The starting design was a 126-residue nanobody directed at a type II toxin-antitoxin system RelE/ParE family toxin from a Terriglobia bacterium.

Target: MSRYSVSPQAVDDLFEIWRLIARDDEEVADRVESEFYELFDTLGRMPGLGHQRSDLTRNKVLFFPLYSYLIVYQPGVNPIRIVTIIHGRRNVKRVLKERL

Starting design: DVQLVESGGGLVQAGGSLRVSCAASGRTSSIRAMGWFRQAPGKEREFVAAINLIGDRTYYADSVKGRFTISRDSAKNTVYLQMNSLKPEDTAVYYCAASQFQAPIYRGKLSKIDYWGQGTQVTVSS

Here is the predicted structure of the unmutated complex.
């Protein structure tokens, strides 16, 4: 059984991240995708690892960085749910209003 | 490792419907995507449909959009392809594929796909 589930939005986010990296190097893109999956499993084992960001949202989600991305997940469900992955240069607060 | 077993192929009239299944067994926890490819005689194996197993996002080749539906039953580790409005051009061996990554299946990169089934024949008569 997987320790995490991934929302349809987050699946699309992973694929977009893959596409952007793959413009330069497909093997690096695959490796980065693998690193996301490893981190998701770690977050599933230790749901409290992320941080609250009440400045960004009041929803019951935590944030964990990987490279320039923010993983947004719900720690209070079993398995945990990866809700979205947002590039840190975007307006994260606005994106979250659209996706939470 | 992972084993993929297809079933449900057969002969059907044009305009008809058929559902093929792919059961996955073994060390399936690393599989993030499954999909269907098909190969007609004398042609290269081509992408048909895919599903992300951790987020249920689906993808389709243009030639089958609106006619085929991919789905899964996580309790049975099984992926289905419901094929409606079948055409003689859909005649092929249908192969189940599974991957640790999403992109190889969605982009049809056959050499990077980790696991293949043995195939099931679908024949559509005119």
């Amino acid at each position: 059984m997987s320790r995490y589930s991934v929302s349809p939005q987050a699946v699309d986010d992973l694929f977009e991240i893959w596409r952007l990296i793959a413009r330069d190097d497909e093997e690096v893109a695959d490796r980065v995708e693998s690193e996301f999956y490893e981190l998701f499993d770690t977050l599933g084992r230790m749901p409290g690892l992320g941080h609250q960001r009440s400045d960004l949202t009041r929803n019951k989600v935590l944030f964990f960085p990987l490279y320039s991305y923010l993983i947004v997940y719900q720690p209070g469900v079993n398995p945990i749910r990866i809700v979205t992955i947002i590039h840190g240069r975007r307006n994260v607060k606005r994106v979250l209003k659209e996706r939470l | 490792d992972v084993q993929l077993v297809e079933s449900g192929g057969g002969l059907v009239q044009a305009g008809g419907s058929l559902r093929v299944s792919c059961a996955a067994s073994g060390r399936t926890s690393s599989i993030r995507a499954m999909g269907w490819f098909r190969q007609a005689p004398g042609k290269e194996r081509e992408f048909v449909a895919a599903i992300n197993l951790i987020g249920d996002r689906t993808y389709y080749a243009d030639s089958v959009k609106g006619r085929f539906t991919i789905s899964r039953d996580s309790a049975k580790n099984t992926v289905y392809l419901q094929m409606n409005s079948l055409k003689p051009e859909d005649t092929a061996v249908y192969y189940c594929a599974a991957s640790q990554f999403q992109a190889p299946i969605y982009r049809g990169k056959l050499s990077k796909i980790d696991y293949w089934g043995q195939g099931t024949q679908v024949t559509v008569s005119s």

Numbering is sequential along each chain. Nothing was measured in the laboratory: structures were predicted, and outcomes came from a computed interface score.

The nanobody sat mainly against target helices. In CDR1, Arg32 rested on target Tyr37. In CDR2, Asn52 touched Val11, Ile54 met Val6 and Tyr37, and Arg57 formed a salt bridge with Asp12. In CDR3, Phe101 lay against Asp30 and Glu33, the Gln102 backbone hydrogen-bonded to Glu33, and Ala103 and Tyr106 covered an aromatic patch formed by Phe15 and Trp18. Binder Lys109 and Lys112 paired with Glu26 and Asp30, respectively.

All mutations were in the binder, and each variant was built on and compared with the incumbent, the best design so far.

## Variant 1

With p.Gln100Met/p.Gln102Val, predicted binding was weaker. Gln100 had grazed target Tyr37, and Gln102 had bonded to Glu33 through its backbone. Both polar side chains became hydrophobic, but the variant could not be placed reliably, leaving the cause unresolved.

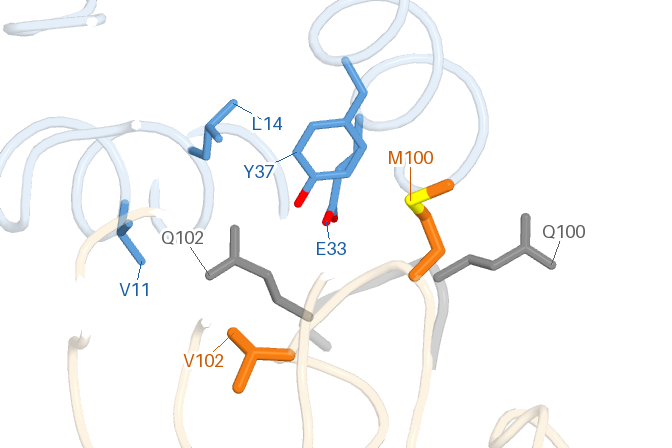
Mutations p.Gln100Met/p.Gln102Val overlaid on the earlier pose near target Glu33 and Tyr37, with old side chains gray, new ones orange and target residues blue. The close-ups each come from a single predicted structure, whose polar contacts are dashed; some don't hold up in repeat predictions, and the text doesn't count them.

## Variant 2

The pair p.Ile54Arg/p.Arg57Met ranked worse. Ile54 had packed against target Val6 and Tyr37, with a backbone hydrogen bond to Val6, while Arg57 had bridged to Asp12. No dependable pose emerged. Adding charge at a hydrophobic site and removing it opposite an acid could each have hurt.

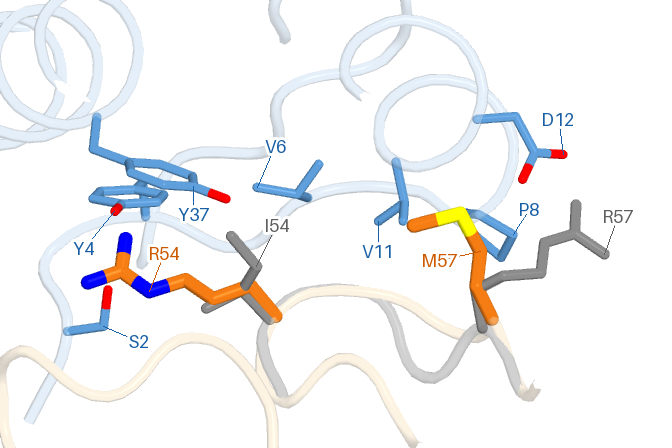
Mutations p.Ile54Arg/p.Arg57Met overlaid on the earlier pose near target Val6, Asp12 and Tyr37.

## Variant 3

Computed binding was essentially unchanged by p.Arg32Thr/p.Ile54Leu, and the incumbent stayed. Both original residues had touched target Tyr37. Leucine preserved the hydrophobic character of position 54 and threonine shortened position 32, although their new contacts were uncertain.

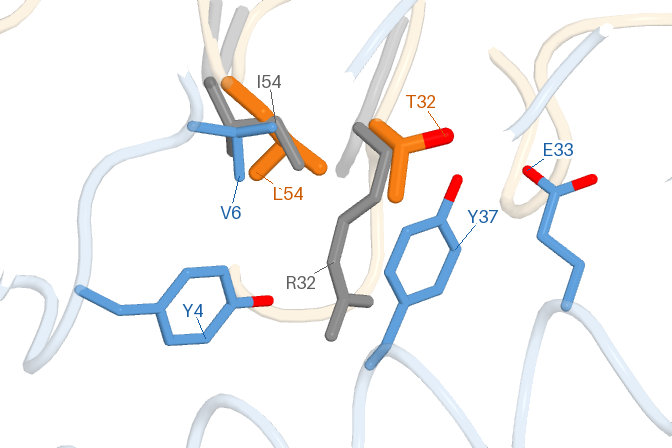
Mutations p.Arg32Thr/p.Ile54Leu near target Tyr4, Val6 and Tyr37.

## Variant 4

The combination p.Gly55Lys/p.Tyr59Asn was inferior by the score. Gly55 had lain lightly against target Val6, Pro8 and Val11, and Tyr59 had brushed Val11 and Asp12. The new pose was unreliable, but a long side chain may have been hard to fit in place of glycine.

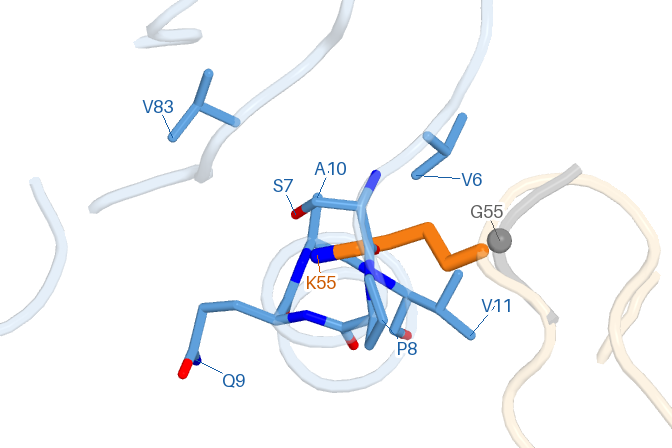
Mutation p.Gly55Lys overlaid on the earlier pose near target Val6, Pro8 and Val11.

## Variant 5

Computed binding went down with p.Gly55Trp/p.Lys109Arg, and no trustworthy pose was obtained. Arginine kept the charge that had paired Lys109 with target Glu26, whereas tryptophan added considerable bulk beside Val6 and Pro8. Crowding at position 55 was again plausible but unproven.

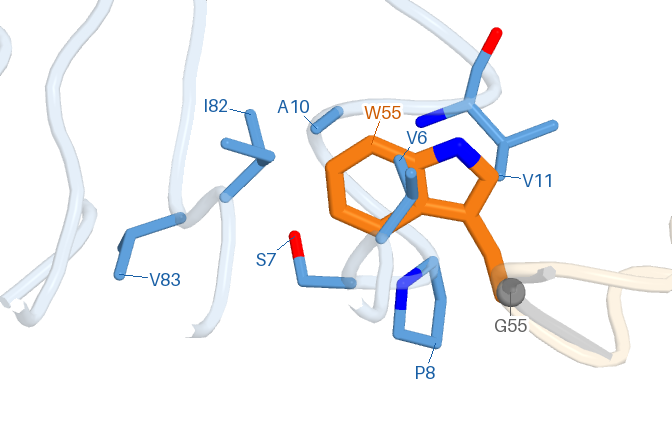
Mutation p.Gly55Trp overlaid on the earlier pose near target Val6, Pro8 and Val11.

## Variant 6

Predicted binding weakened with p.Arg32Lys/p.Gln102His/p.Ile105Gly/p.Tyr106Lys. Arg32, Gln102 and Tyr106 had contacted target Tyr37, Glu33 and Phe15, respectively, while Ile105 had no stable partner. Glycine may have loosened CDR3, but the uncertain pose could not single out a cause.

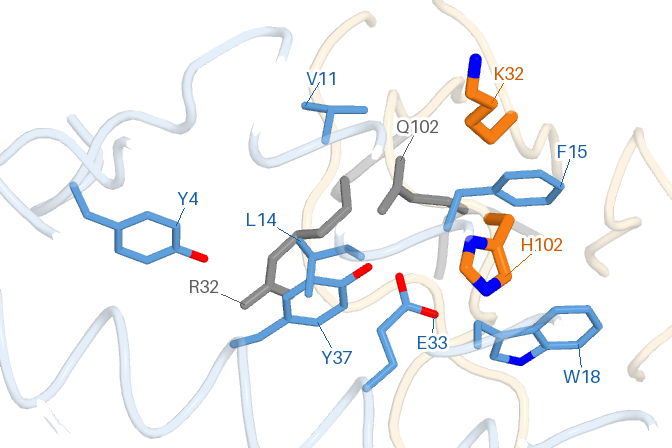
Mutations p.Arg32Lys/p.Gln102His near target Phe15, Glu33 and Tyr37.

## Variant 7

The mutations p.Arg32Trp/p.Ile54Val/p.Lys109His ranked worse than the incumbent. They reshaped both residues resting on target Tyr37 and put a mostly neutral histidine opposite Glu26. Losing that salt bridge was one possible cost, though the new contacts could not be established.

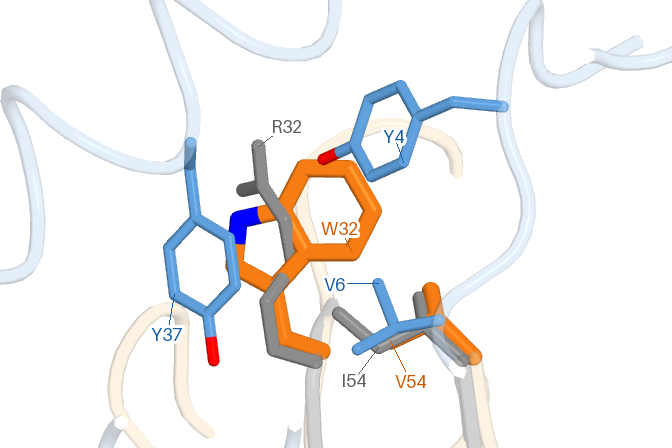
Mutations p.Arg32Trp/p.Ile54Val near target Tyr4, Val6 and Tyr37.

## Variant 8

For p.Arg32Lys/p.Leu53Trp/p.Gln102His/p.Lys109Leu, computed binding went down. Leu53 had made no consistent target contact, whereas the other positions had engaged target Tyr37, Glu33 and Glu26. Leucine at 109 could not form a salt bridge, but without a reliable pose its share of the loss was unknown.

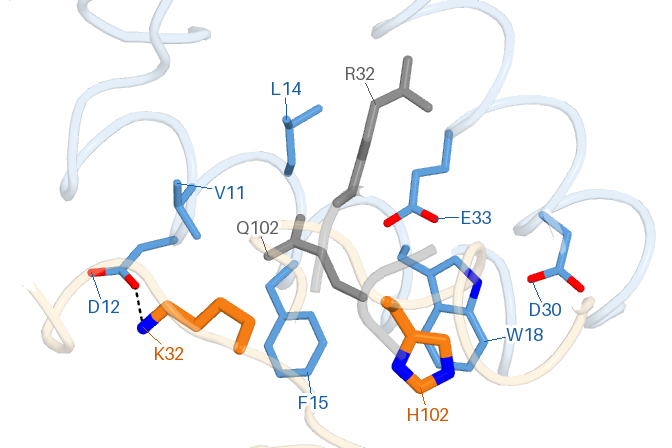
Mutations p.Arg32Lys/p.Gln102His, with target Phe15, Asp30 and Glu33 among the residues drawn.

## Variant 9

The pair p.Arg32Lys/p.Phe101Leu was superior by the score and became the incumbent. Lys32 kept the contact with target Tyr37. Leu101 still lay against Asp30 and Glu33 but also reached Ser34 and Tyr37, suggesting that a smaller, branched side chain fitted this helix better than a flat ring. Neither mutation was tested alone.

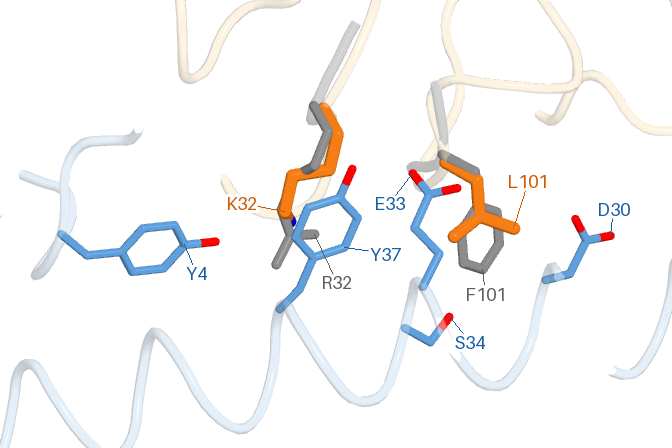
Mutations p.Arg32Lys/p.Phe101Leu near target Asp30, Glu33, Ser34 and Tyr37.

## Variant 10

With p.Arg57Gln/p.Gln102Phe/p.Lys109Asn, predicted binding was weaker. Gln57 touched target Pro8 and Val11 but lost the salt bridge to Asp12, and Asn109 offered Glu26 a hydrogen bond in place of an ion pair. Phe102 retained the backbone bond to Glu33. The loss of positive charge opposite these acids was the likeliest explanation.

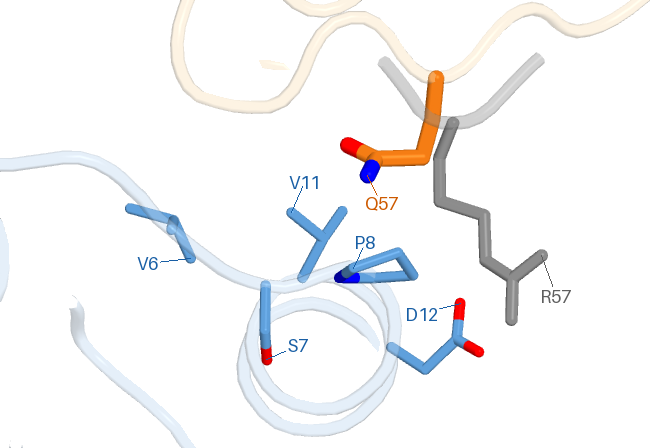
Mutation p.Arg57Gln near target Pro8, Val11 and Asp12.

## Variant 11

The set p.Arg57Leu/p.Gln100Tyr/p.Gln102Ile/p.Tyr106Leu ranked worse and gave no credible pose. It removed the charge facing target Asp12 and altered the residues beside Tyr37, Glu33 and Phe15. The result was consistent with a role for Arg57, without isolating it.

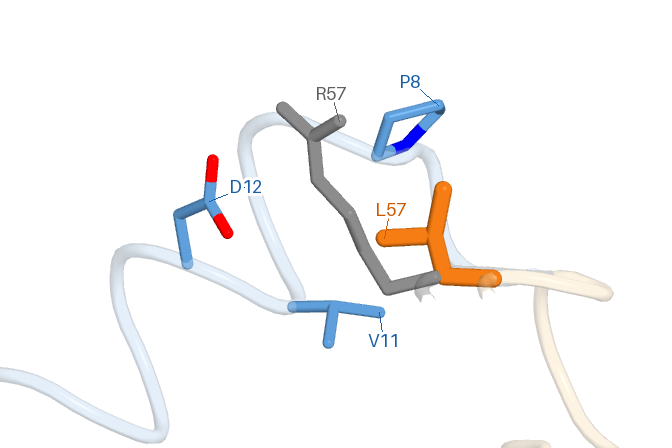
Mutation p.Arg57Leu near target Pro8, Val11 and Asp12.

## Variant 12

Computed binding went up with p.Asn52Asp/p.Ile54Leu/p.Asp56Gly/p.Gln102Leu, and all four mutations were carried forward. Leu54 stayed against target Val6 and Tyr37 but lost the backbone hydrogen bond. Asp52 only skimmed Val11, and position 56 remained without a regular partner. Leu102 kept the bond to Glu33, which needs no particular side chain. Elsewhere, binder Arg57 lost contact with Val11, and Leu101 with Ser34. These contacts did not explain the gain.

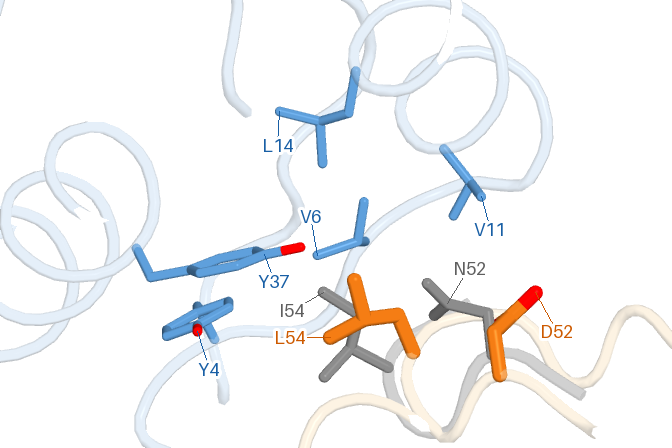
Mutations p.Asn52Asp/p.Ile54Leu near target Val6, Val11 and Tyr37.

## Variant 13

The combination p.Arg57Tyr/p.Leu101Tyr/p.Ala103Leu was far inferior by the score. It removed the partner of target Asp12, returned a ring to the site against Asp30 and Glu33, and enlarged the residue touching Trp18. The pose was unreliable, so lost charge and poor fit both remained possible causes.

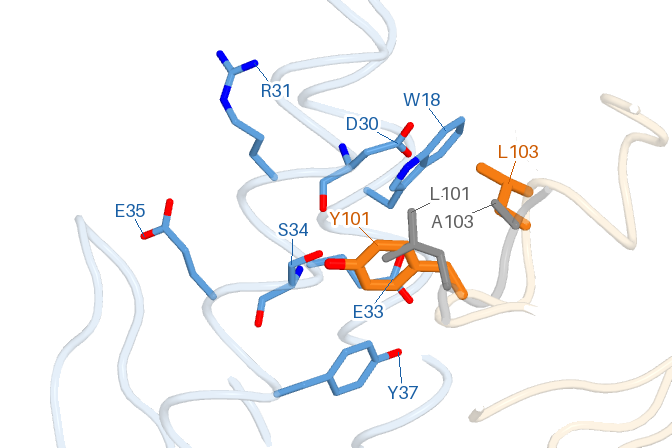
Mutations p.Leu101Tyr/p.Ala103Leu overlaid on the earlier pose near target Trp18, Asp30 and Glu33.

## Variant 14

Predicted binding was also much weaker with p.Arg57Tyr/p.Leu101Tyr/p.Leu102Val. Ala103 was intact this time, while position 102, bonded to target Glu33, was shortened. Again no secure pose was found. The shared tyrosines were the likely source of both large losses, though their effects could not be separated.

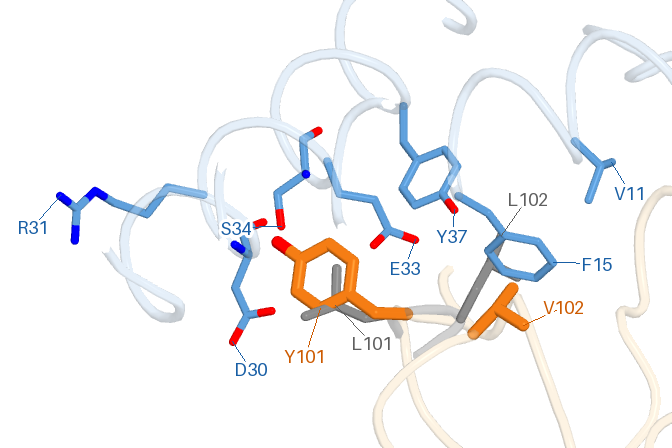
Mutations p.Leu101Tyr/p.Leu102Val overlaid on the earlier pose near target Phe15, Asp30 and Glu33.

## Variant 15

The pair p.Ala103Val/p.Arg107Tyr ranked about level with the incumbent and was not kept. Both positions retained contact with target Trp18. Val103 added Phe15 and Glu33, including a backbone hydrogen bond to the latter, and Tyr107 hydrogen-bonded to Arg19. Binder Leu101 regained Ser34, and Pro104 reached Trp18. A broader set of contacts thus brought no predicted benefit.

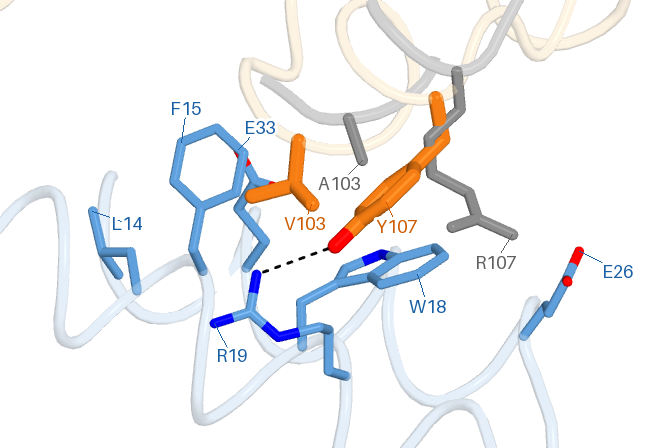
Mutations p.Ala103Val/p.Arg107Tyr near target Phe15, Trp18, Arg19 and Glu33.

## Variant 16

With p.Ala33Ser/p.Gln100Lys, predicted binding was stronger, making this the incumbent. Position 33 had no persistent target contact before or after, and Lys100, like glutamine, only grazed target Tyr37. Direct contacts did not account for the gain. Added positive charge may have suited the acidic surface, or the loops may have been better supported.

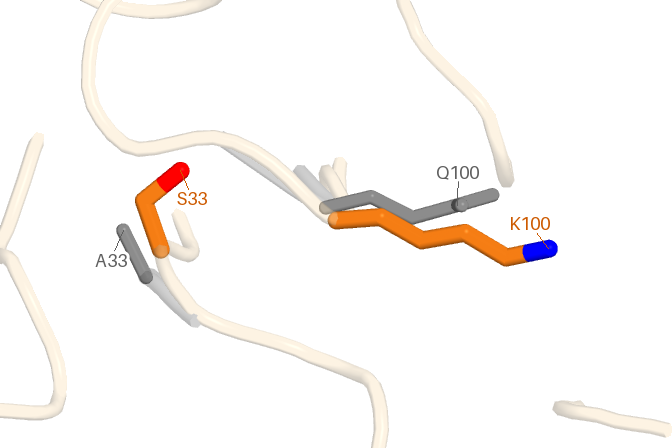
Mutations p.Ala33Ser/p.Gln100Lys, with no target residue close enough to be drawn.

## Variant 17

Computed binding went down with p.Leu101Met/p.Lys109Arg. Met101 touched target Asp30 and Glu33, as leucine had. Lys109 had been only marginally in contact with Glu26, whereas Arg109 bridged to both Glu26 and Asp30, and binder Lys112 lost its own bridge to Asp30. Arginine may simply have displaced a neighbor, and flexible methionine may have fitted less well.

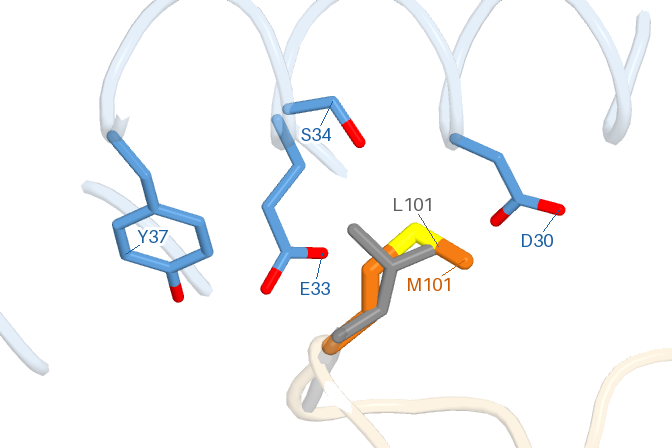
Mutation p.Leu101Met near target Asp30, Glu33, Ser34 and Tyr37.

## Variant 18

The set p.Ala103Arg/p.Pro104Ala/p.Tyr106Glu ranked better and was retained. Ala103 had touched target Trp18, whereas Arg103 lay against Phe15, a contact that position 106 gave up on becoming glutamate. Position 104 had no lasting partner in either form. Arginine can lie favorably along an aromatic ring and may have taken over from tyrosine, while removing proline may have let CDR3 adjust. The contributions were not separated.

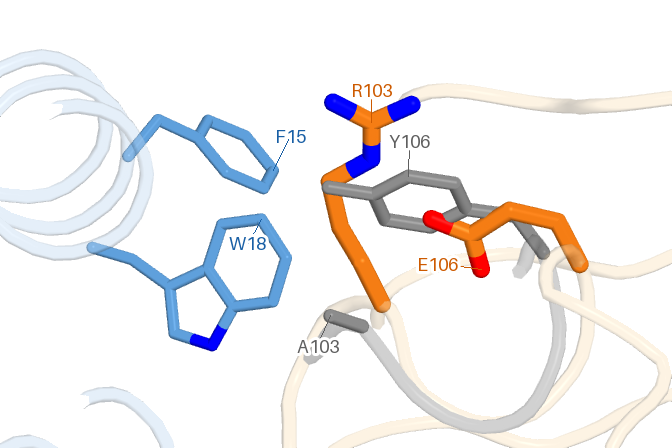
Mutations p.Ala103Arg/p.Tyr106Glu near target Phe15 and Trp18.

## Final design and target preferences

The best design was variant 18, which accumulated the mutations of variants 9, 12, 16 and 18. It ranked far better than the start, and its interface was predicted with confidence.

Final design: DVQLVESGGGLVQAGGSLRVSCAASGRTSSIKSMGWFRQAPGKEREFVAAIDLLGGRTYYADSVKGRFTISRDSAKNTVYLQMNSLKPEDTAVYYCAASKLLRAIERGKLSKIDYWGQGTQVTVSS

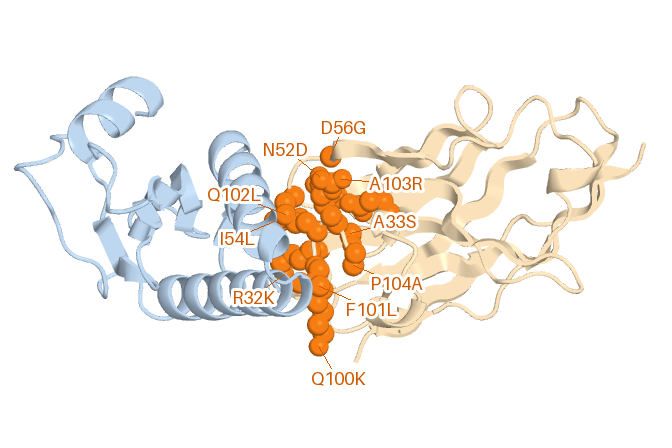
The whole final complex, with the target pale blue, the binder pale orange and side chains that differ from the start as orange spheres.

The predictions favored positive charges facing the target's acids. In the final model, binder Arg57 paired with Asp12, Arg107 with Glu26 and Asp30, Lys109 with Glu26, and Lys112 with Glu27 and Asp30.

They also favored medium-sized aliphatic side chains in between: binder Leu54 against Val6 and Tyr37, Leu101 along Asp30 and Glu33, and Leu102 against Leu14 and Phe15, with its backbone bonded to Glu33. Long basic side chains covered the target's aromatic rings, with Arg57 and Arg103 on Phe15, Arg107 on Trp18, and Lys32 on Tyr37. Lys32 also hydrogen-bonded to Tyr4, and binder Ser29 touched target Met1 and Ser2.

Every variant that replaced binder Arg57 or Lys109, enlarged Gly55, or put tyrosine or methionine at position 101 ranked worse. Because mutations always came in groups, these were associations rather than isolated effects. On that evidence, the predictions favored keeping Arg57 and Lys109, leaving position 55 small and using leucine rather than a ring at 101.